The target is the phosphotransferase system phosphocarrier protein HPr from Spirochaetaceae.

Target sequence: MREKTITLTNPKGIHARPSAMILKTAENYQSSIQLIKEGEVADAGDIMAILSLGAMHGDEITIRADGPDEDAAIEHLLEVFARRFDDD

Starting binder: SGEKERKKALKKLNKFEKKVKKLVKKAAKWLKKNVGEKYAKLLKKLLGYYVGIMKRLAKRKLSGKEFAERVDRLIAATNFALASFFEFVEMENQ

Folding the sequences together gives this model.
């Protein structure tokens, strides 16, 4: 299991399009993937769970991956967050 | 005082809960009629999730300042999640 905590930098937060991107990214991996905000856990395989986080600019998000490809999953999701979901 | 600040924030949270329940009831009826019952059910589940968080927050032993800050963040997160949900519905039904 691997975890990484980041601060959300994209101005628009995790609205519908970033949520779909997170889901699509997570689907590439066999590891179970979770997003955690203020103790609330969202399965990254569930679009409604991701949307329900209500994650806005400046929120802390922990990305947790557990499985055979957990390192690759974490690194890919960190890239997606770092590129601000290509919203610009 | 901290106790007065907490009471004020709790009133704000309770008022918001009532307002958002009313909004979601109307929106779910509209979704059922105009888009699909699936989305009305999902919206109600989203509301239920946030109402659960509101109830848990209301019971926490926090300083008045920290409680007030968490109430404000929760209201903001709830509004953002609702807005994101309708964006999602729009994307799905283009």
């Amino acid at each position: 299991m691997r975890e990484k905590t980041i601060t959300l930098t994209n101005p628009k937060g995790i609205h519908a399009r970033p949520s779909a991107m997170i889901l699509k990214t997570a689907e590439n991996y066999q590891s179970s993937i979770q997003l955690i905000k203020e103790g609330e856990v969202a399965d990254a395989g569930d679009i409604m769970a991701i949307l329900s986080l209500g994650a806005m600019h400046g929120d802390e998000i922990t990305i947790r991956a557990d499985g055979p490809d957990e390192d690759a999953a974490i690194e890919h999701l960190l890239e997606v967050f770092a590129r601000r979901f290509d919203d610009d | 005082s901290g106790e007065k600040e907490r009471k004020k924030a709790l009133k704000k949270l309770n008022k918001f809960e009532k307002k958002v329940k009313k909004l979601v009831k109307k929106a779910a009826k509209w979704l059922k009629k105009n888009v699909g019952e699936k989305y009305a059910k999902l919206l109600k589940k989203l509301l239920g999730y946030y109402v659960g968080i509101m109830k848990r927050l209301a019971k926490r032993k926090l300083s008045g300042k920290e409680f007030a800050e968490r109430v404000d963040r929760l209201i903001a997160a709830t509004n953002f999640a609702l807005a994101s949900f309708f964006e999602f519905v729009e994307m799905e039904n283009q």

All structures and changes in binding described here are computed predictions, not measurements.

## Step 1: L42V and A77W

Leu42, in the binder's second helix, packs against the target's Met48. Ala77, in the third helix, grazes the target's Lys37, Gly54 and Met56. What happens if the first shrinks and the second grows?

Prediction: The variant ranks far worse than the start and has no reliable bound structure. Tryptophan may be too large for this spot, though the shorter valine could also contribute.

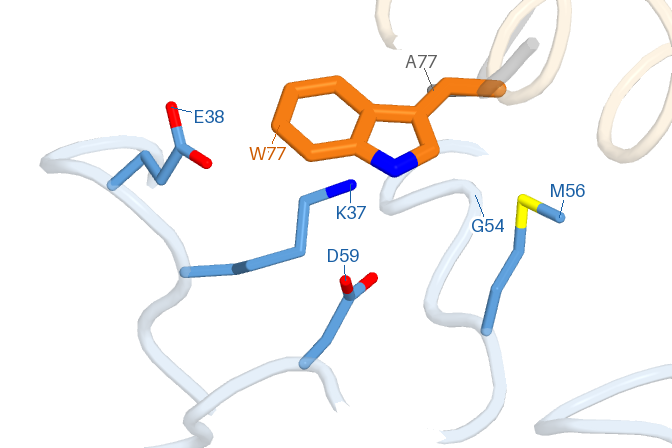
A77W near the target's Lys37, Gly54 and Met56, with the old side chain gray, the new one orange and target residues blue. In every panel, a dashed line is a polar contact in that particular model; the discussion ignores those that don't recur across predictions.

## Step 2: G64A and A77G

Gly64, in the third helix, has no lasting target contact, while Ala77 lies lightly against the target. What does moving a methyl group from position 77 to 64 do?

Prediction: Binding improves, and this becomes the current lead. Ala64 stays clear of the target, and Gly77 still brushes its Gly54 and Met56. The binder's Lys45 gains a salt bridge to the target's Asp46 and joins Leu46 in packing on target Met48. Tyr49 lets go of target Glu40, and Tyr50 loses a hydrogen bond to the backbone of target Ser52. Glycine may let the binder settle differently, or alanine may steady the helix; their effects cannot be separated.

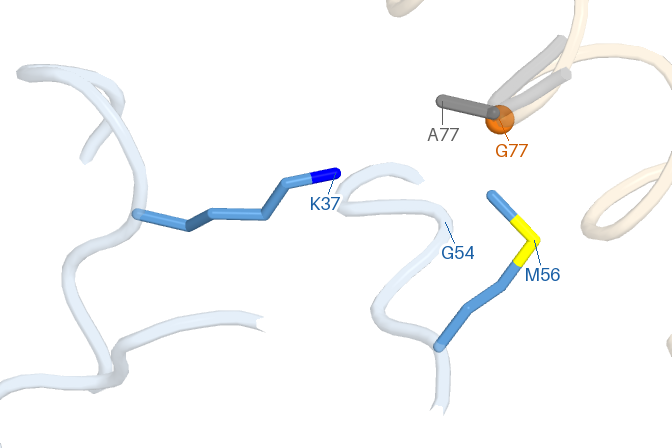
A77G beside the target's Lys37, Gly54 and Met56.

## Step 3: L46I and A76G

Leu46, in the second helix, rests on the target's Met48, Leu51 and Ser52. Ala76, in the third, just reaches its Met56. How do isoleucine and glycine fare?

Prediction: Affinity falls sharply, with no dependable model of the complex. Isoleucine branches nearer the backbone and may fit less well, while glycine may loosen the helix.

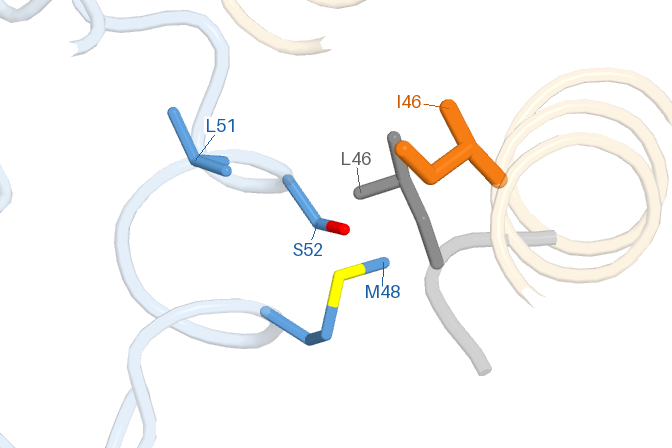
L46I with the target's Met48, Leu51 and Ser52.

## Step 4: R70M and F80Q

In the third helix, Arg70 forms a salt bridge and a backbone hydrogen bond with the target's Glu38. Phe80 covers the target's Gly13, Ile14, His15, Gly54 and Met56. What follows from removing the charge and the ring?

Prediction: The pair greatly impairs binding. Met70 hardly reaches Glu38. Gln80 hydrogen-bonds to the backbone of target Ala55 and keeps Met56, but leaves the His15 loop. The new bond probably cannot repay the lost packing and charge pairing.

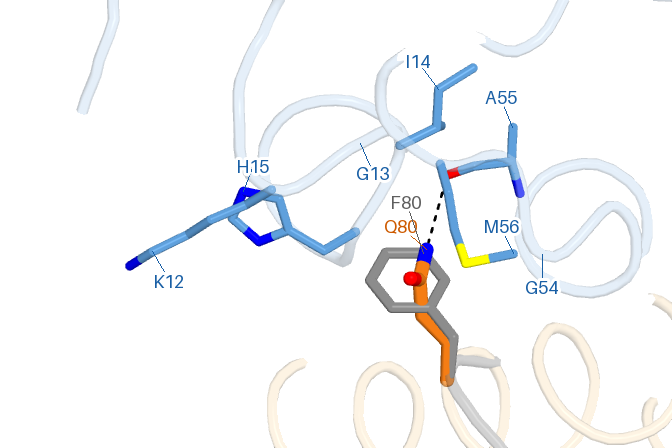
F80Q among the target's Gly13, His15, Ala55 and Met56.

## Step 5: L42Q and F85L

The binder's Leu42 and Phe85 meet the target's Met48 from different helices. How does a polar residue at 42 combine with a smaller nonpolar one at 85?

Prediction: This design ranks well below the current lead. Both new residues still touch Met48, but the binder's Lys45 loses its hold on that residue and on target Asp46. The methionine may need a fuller, more hydrophobic enclosure.

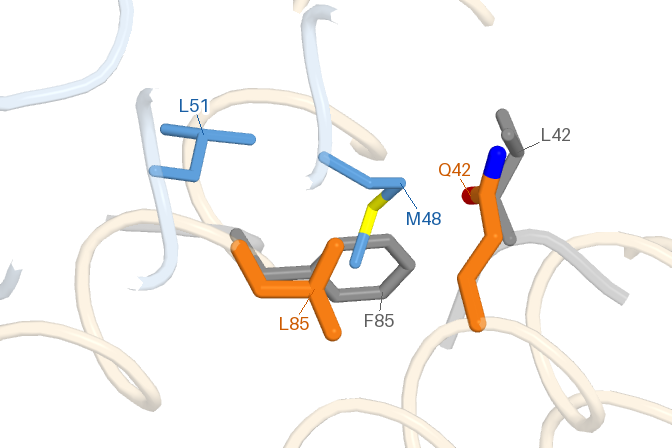
F85L and L42Q near the target's Met48 and Leu51.

## Step 6: E87Q

Glu87, in the third helix, hydrogen-bonds to the target's His15 and packs against His15 and Ala16. What does a neutral amide of similar size do?

Prediction: Affinity drops steeply. Gln87 only skims those residues, and the hydrogen bond is gone. Since this is the sole mutation, the carboxylate seems important, perhaps as a stronger acceptor for histidine.

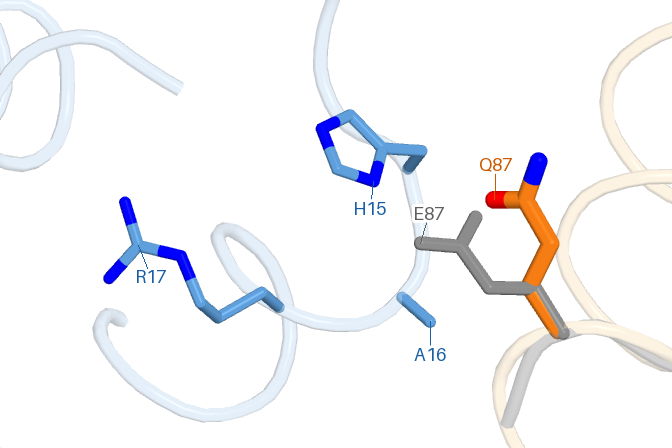
E87Q facing the target's His15, Ala16 and Arg17.

## Step 7: A81L and E87Q

Ala81, in the third helix, lightly touches the target's Leu51 and Ser52. What if it grows to leucine while glutamine again replaces Glu87, the partner of target His15?

Prediction: The result ranks far worse than the current lead, and its placement is uncertain. E87Q alone still gave a defined complex, so leucine may add crowding.

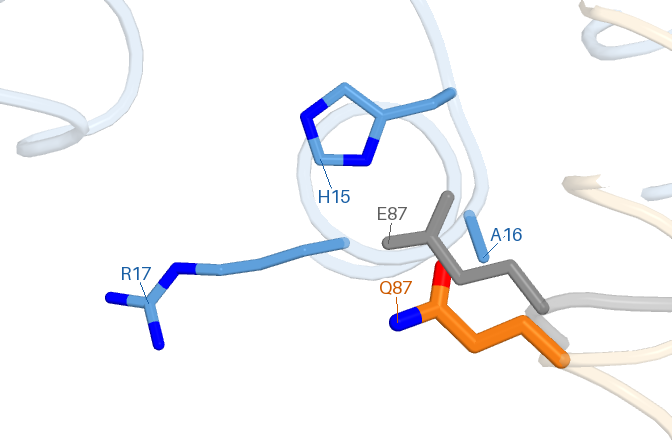
E87Q with the target's His15, Ala16 and Arg17.

## Step 8: I53T and G77L

Ile53, in the second helix, packs on the target's Glu40 and Ser52, while Gly77 brushes its Gly54 and Met56. What comes of shifting hydrophobic bulk from 53 to 77?

Prediction: Binding is heavily impaired, and no convincing arrangement emerges. As in step 1, a large residue at 77 may hold the helix away, although threonine could also weaken packing.

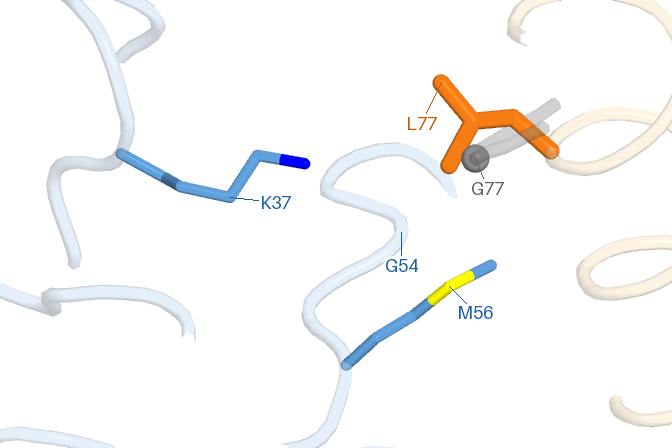
G77L near the target's Lys37, Gly54 and Met56.

## Step 9: R60Y and F80M

Arg60, in a binder loop, pairs with the target's Glu40 and hydrogen-bonds to its Glu38 backbone. Phe80 spans the target's His15 loop, Gly54 and Met56. How do tyrosine and methionine compare?

Prediction: Affinity falls a long way. Tyr60 offers Glu40 a hydrogen bond in place of the salt bridge. Met80 retains Gly54 and Met56 but, like glutamine, misses the His15 loop. A broad ring may be needed to span both loops, though the lost charge could matter too.

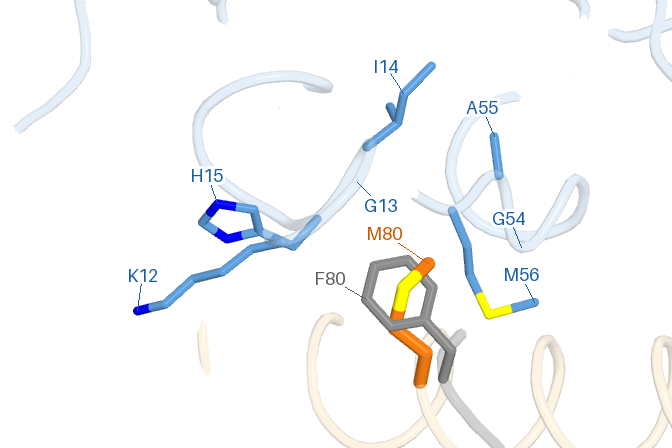
F80M among the target's Gly13, His15, Gly54 and Met56.

## Step 10: L46I and A76L

Leu46 contacts the target's Met48, Leu51 and Ser52, and Ala76 sits at the edge of its Met56. How does isoleucine at 46 perform with a larger residue at 76?

Prediction: The variant ranks much worse, without a trustworthy complex. L46I is shared with step 3, making it a suspect, but position 76 might instead tolerate neither glycine nor leucine.

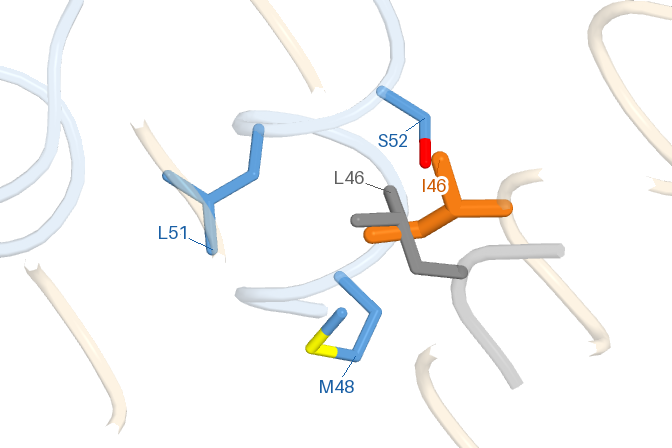
L46I beside the target's Met48, Leu51 and Ser52.

## Step 11: S84I and E87D

Ser84 and Glu87, a helical turn apart, both touch the target's His15. What is the effect of enlarging the first and shortening the second?

Prediction: These mutations severely impair binding and leave the geometry unresolved. Aspartate keeps the charge but may not reach the histidine, and isoleucine may crowd it.

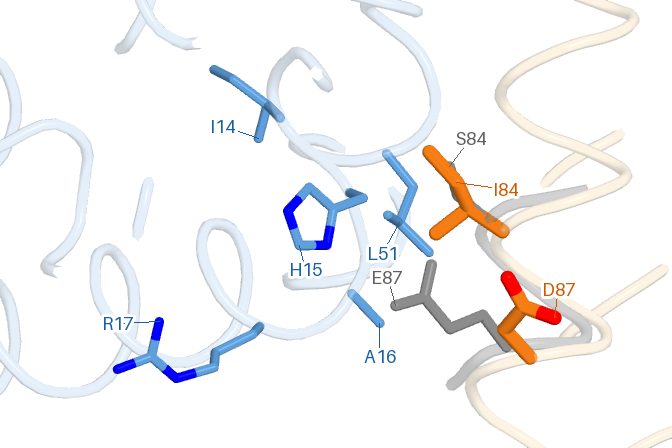
S84I and E87D near the target's Ile14, His15 and Ala16.

## Step 12: R73E and F88L

In the third helix, Arg73 forms a salt bridge with the target's Glu38, and Phe88 lies against its Ile47 and Met48. What do a reversed charge and a smaller hydrophobic residue bring?

Prediction: Affinity declines greatly, with no credible docking. Glu73 would likely repel Glu38, and leucine may cover less of the nonpolar patch. Either could be responsible.

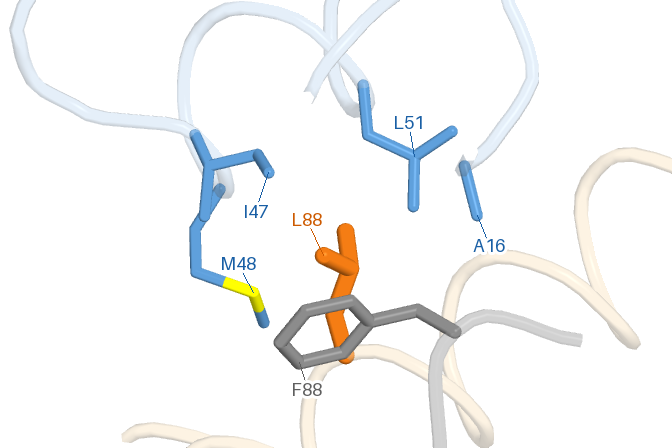
F88L with the target's Ile47, Met48 and Leu51.

## Step 13: R60K and G77R

Arg60 engages the target's Glu38 and Glu40, while Gly77 makes only glancing contact with its Gly54 and Met56. What happens with lysine at 60 and arginine at 77?

Prediction: The design ranks far below the current lead. Lys60 makes no stable contact. Arg77 pairs with Glu40 and hydrogen-bonds to the backbone of target Ser52 and Leu53, but approaches the positive target Lys37. The binder's Lys45 and Leu46 leave target Met48. Bulk at 77 may shift the binder, costing more than the new bonds supply.

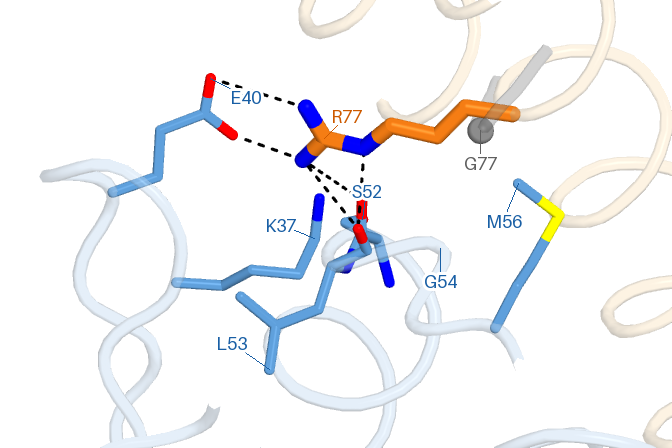
G77R among the target's Lys37, Glu40, Ser52 and Leu53.

## Step 14: L42M and R56L

In the second helix, Leu42 touches the target's Met48, and Arg56 forms a salt bridge with its Glu40. How do methionine and leucine serve here?

Prediction: Binding is markedly impaired. Met42 keeps its contact, but Leu56 has no regular partner, and the binder's Lys45 and Leu46 again slip off Met48. The missing salt bridge is a plausible cause, though it is not tested alone.

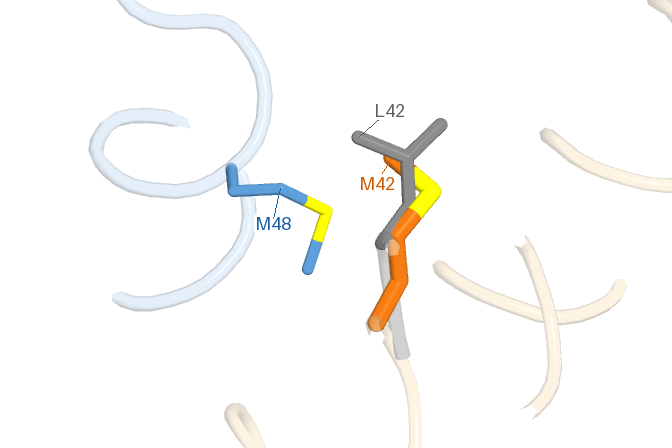
L42M against the target's Met48.

## Step 15: F85I

Phe85, in the third helix, packs on the target's Met48. What does isoleucine do in its place?

Prediction: Affinity plunges, and the binder finds no well-defined position. With leucine also faring poorly in step 5, hydrophobicity alone seems insufficient. A flat aromatic face may suit methionine better.

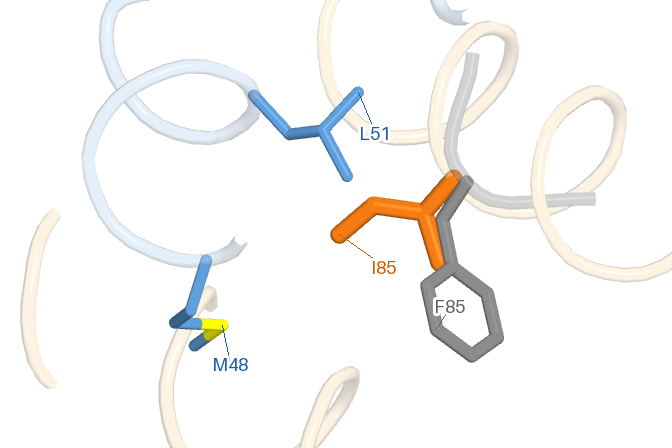
F85I near the target's Met48 and Leu51.

## Step 16: Y49Q and S84W

Tyr49, in the second helix, hydrogen-bonds to the target's Asp46 and also packs on its Met48, Ala49 and Ser52. Ser84 adjoins target His15. What if 49 loses a ring and 84 gains one?

Prediction: The variant ranks far worse, with no reliable binding mode. Glutamine lacks tyrosine's broad surface, and tryptophan, like isoleucine earlier, may overfill position 84.

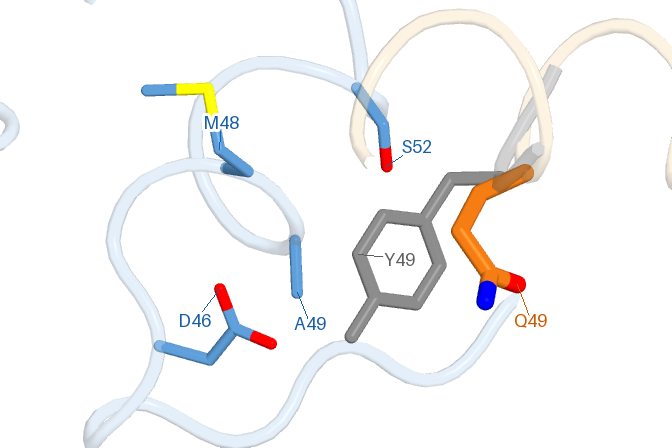
Y49Q laid onto the earlier design's pose, with the target's Asp46, Met48, Ala49 and Ser52.

## Step 17: F85T

What happens when Phe85, which lies against the target's Met48, becomes a small, polar threonine?

Prediction: This strongly impairs binding and leaves the complex ill-defined. Leucine, isoleucine and threonine all lack the ring, suggesting that its size and shape matter.

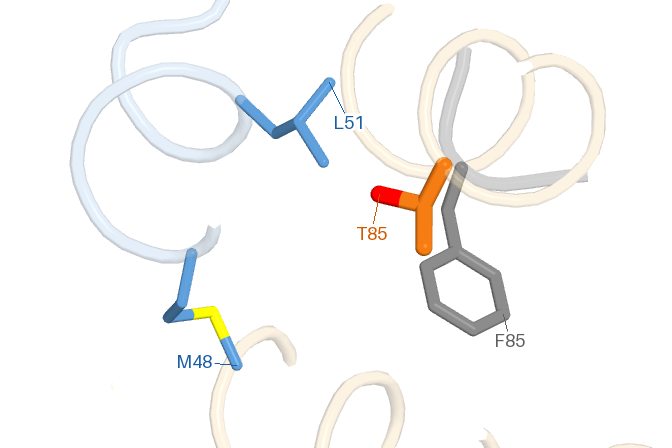
F85T beside the target's Met48 and Leu51.

## Step 18: Y50L

Tyr50, in the second helix, has no persistent target contact in the current lead. What does leucine change?

Prediction: Affinity rises, and the variant becomes the current lead. Leu50 packs on the target's Ser52, although the binder's Arg60 loses its salt bridge to target Glu40. The more compact side chain probably fits a space that tyrosine uses poorly.

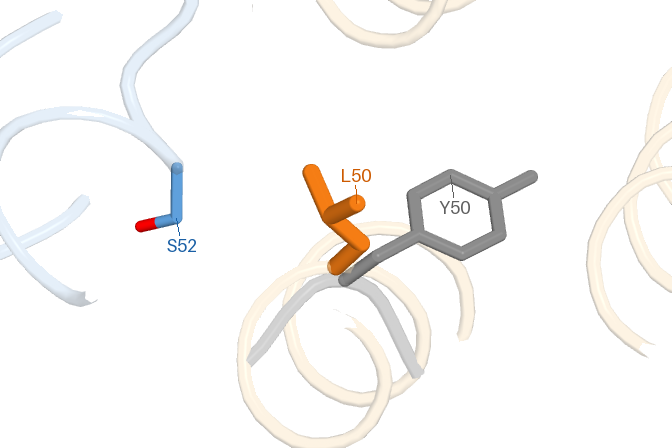
Y50L next to the target's Ser52.

## What the target wants

The best design carries G64A, A77G and Y50L. It ranks far better than the start, and its interface is predicted with confidence.

Final binder: SGEKERKKALKKLNKFEKKVKKLVKKAAKWLKKNVGEKYAKLLKKLLGYLVGIMKRLAKRKLSAKEFAERVDRLIAGTNFALASFFEFVEMENQ

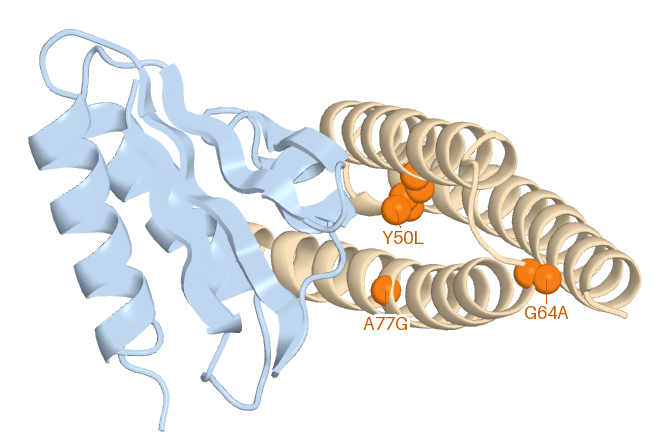
The final complex, with the target pale blue, the binder pale orange and side chains that differ from the start as orange spheres.

The predictions favor a hydrophobic enclosure for the target's Met48, built from the binder's Leu42, Leu46, Tyr49, Phe85 and Phe88, with Lys45 and Tyr49 also engaging target Asp46. Leucine at 50 and isoleucine at 53 pack against target Ser52. At the target's His15, the models prefer a broad ring at binder position 80, a small residue at 84 and glutamate at 87. The target's acidic Glu38 and Glu40 are met by arginines at 56, 60, 70 and 73.

The predictions argue against bulk at 77 or 84, replacing the interface phenylalanines, neutralizing Glu87, and removing positive charge opposite the target's glutamates. The evidence is clearest for Leu50, Phe85 and Glu87, where single mutations isolate the effect; the other preferences are inferred from contacts and paired mutations.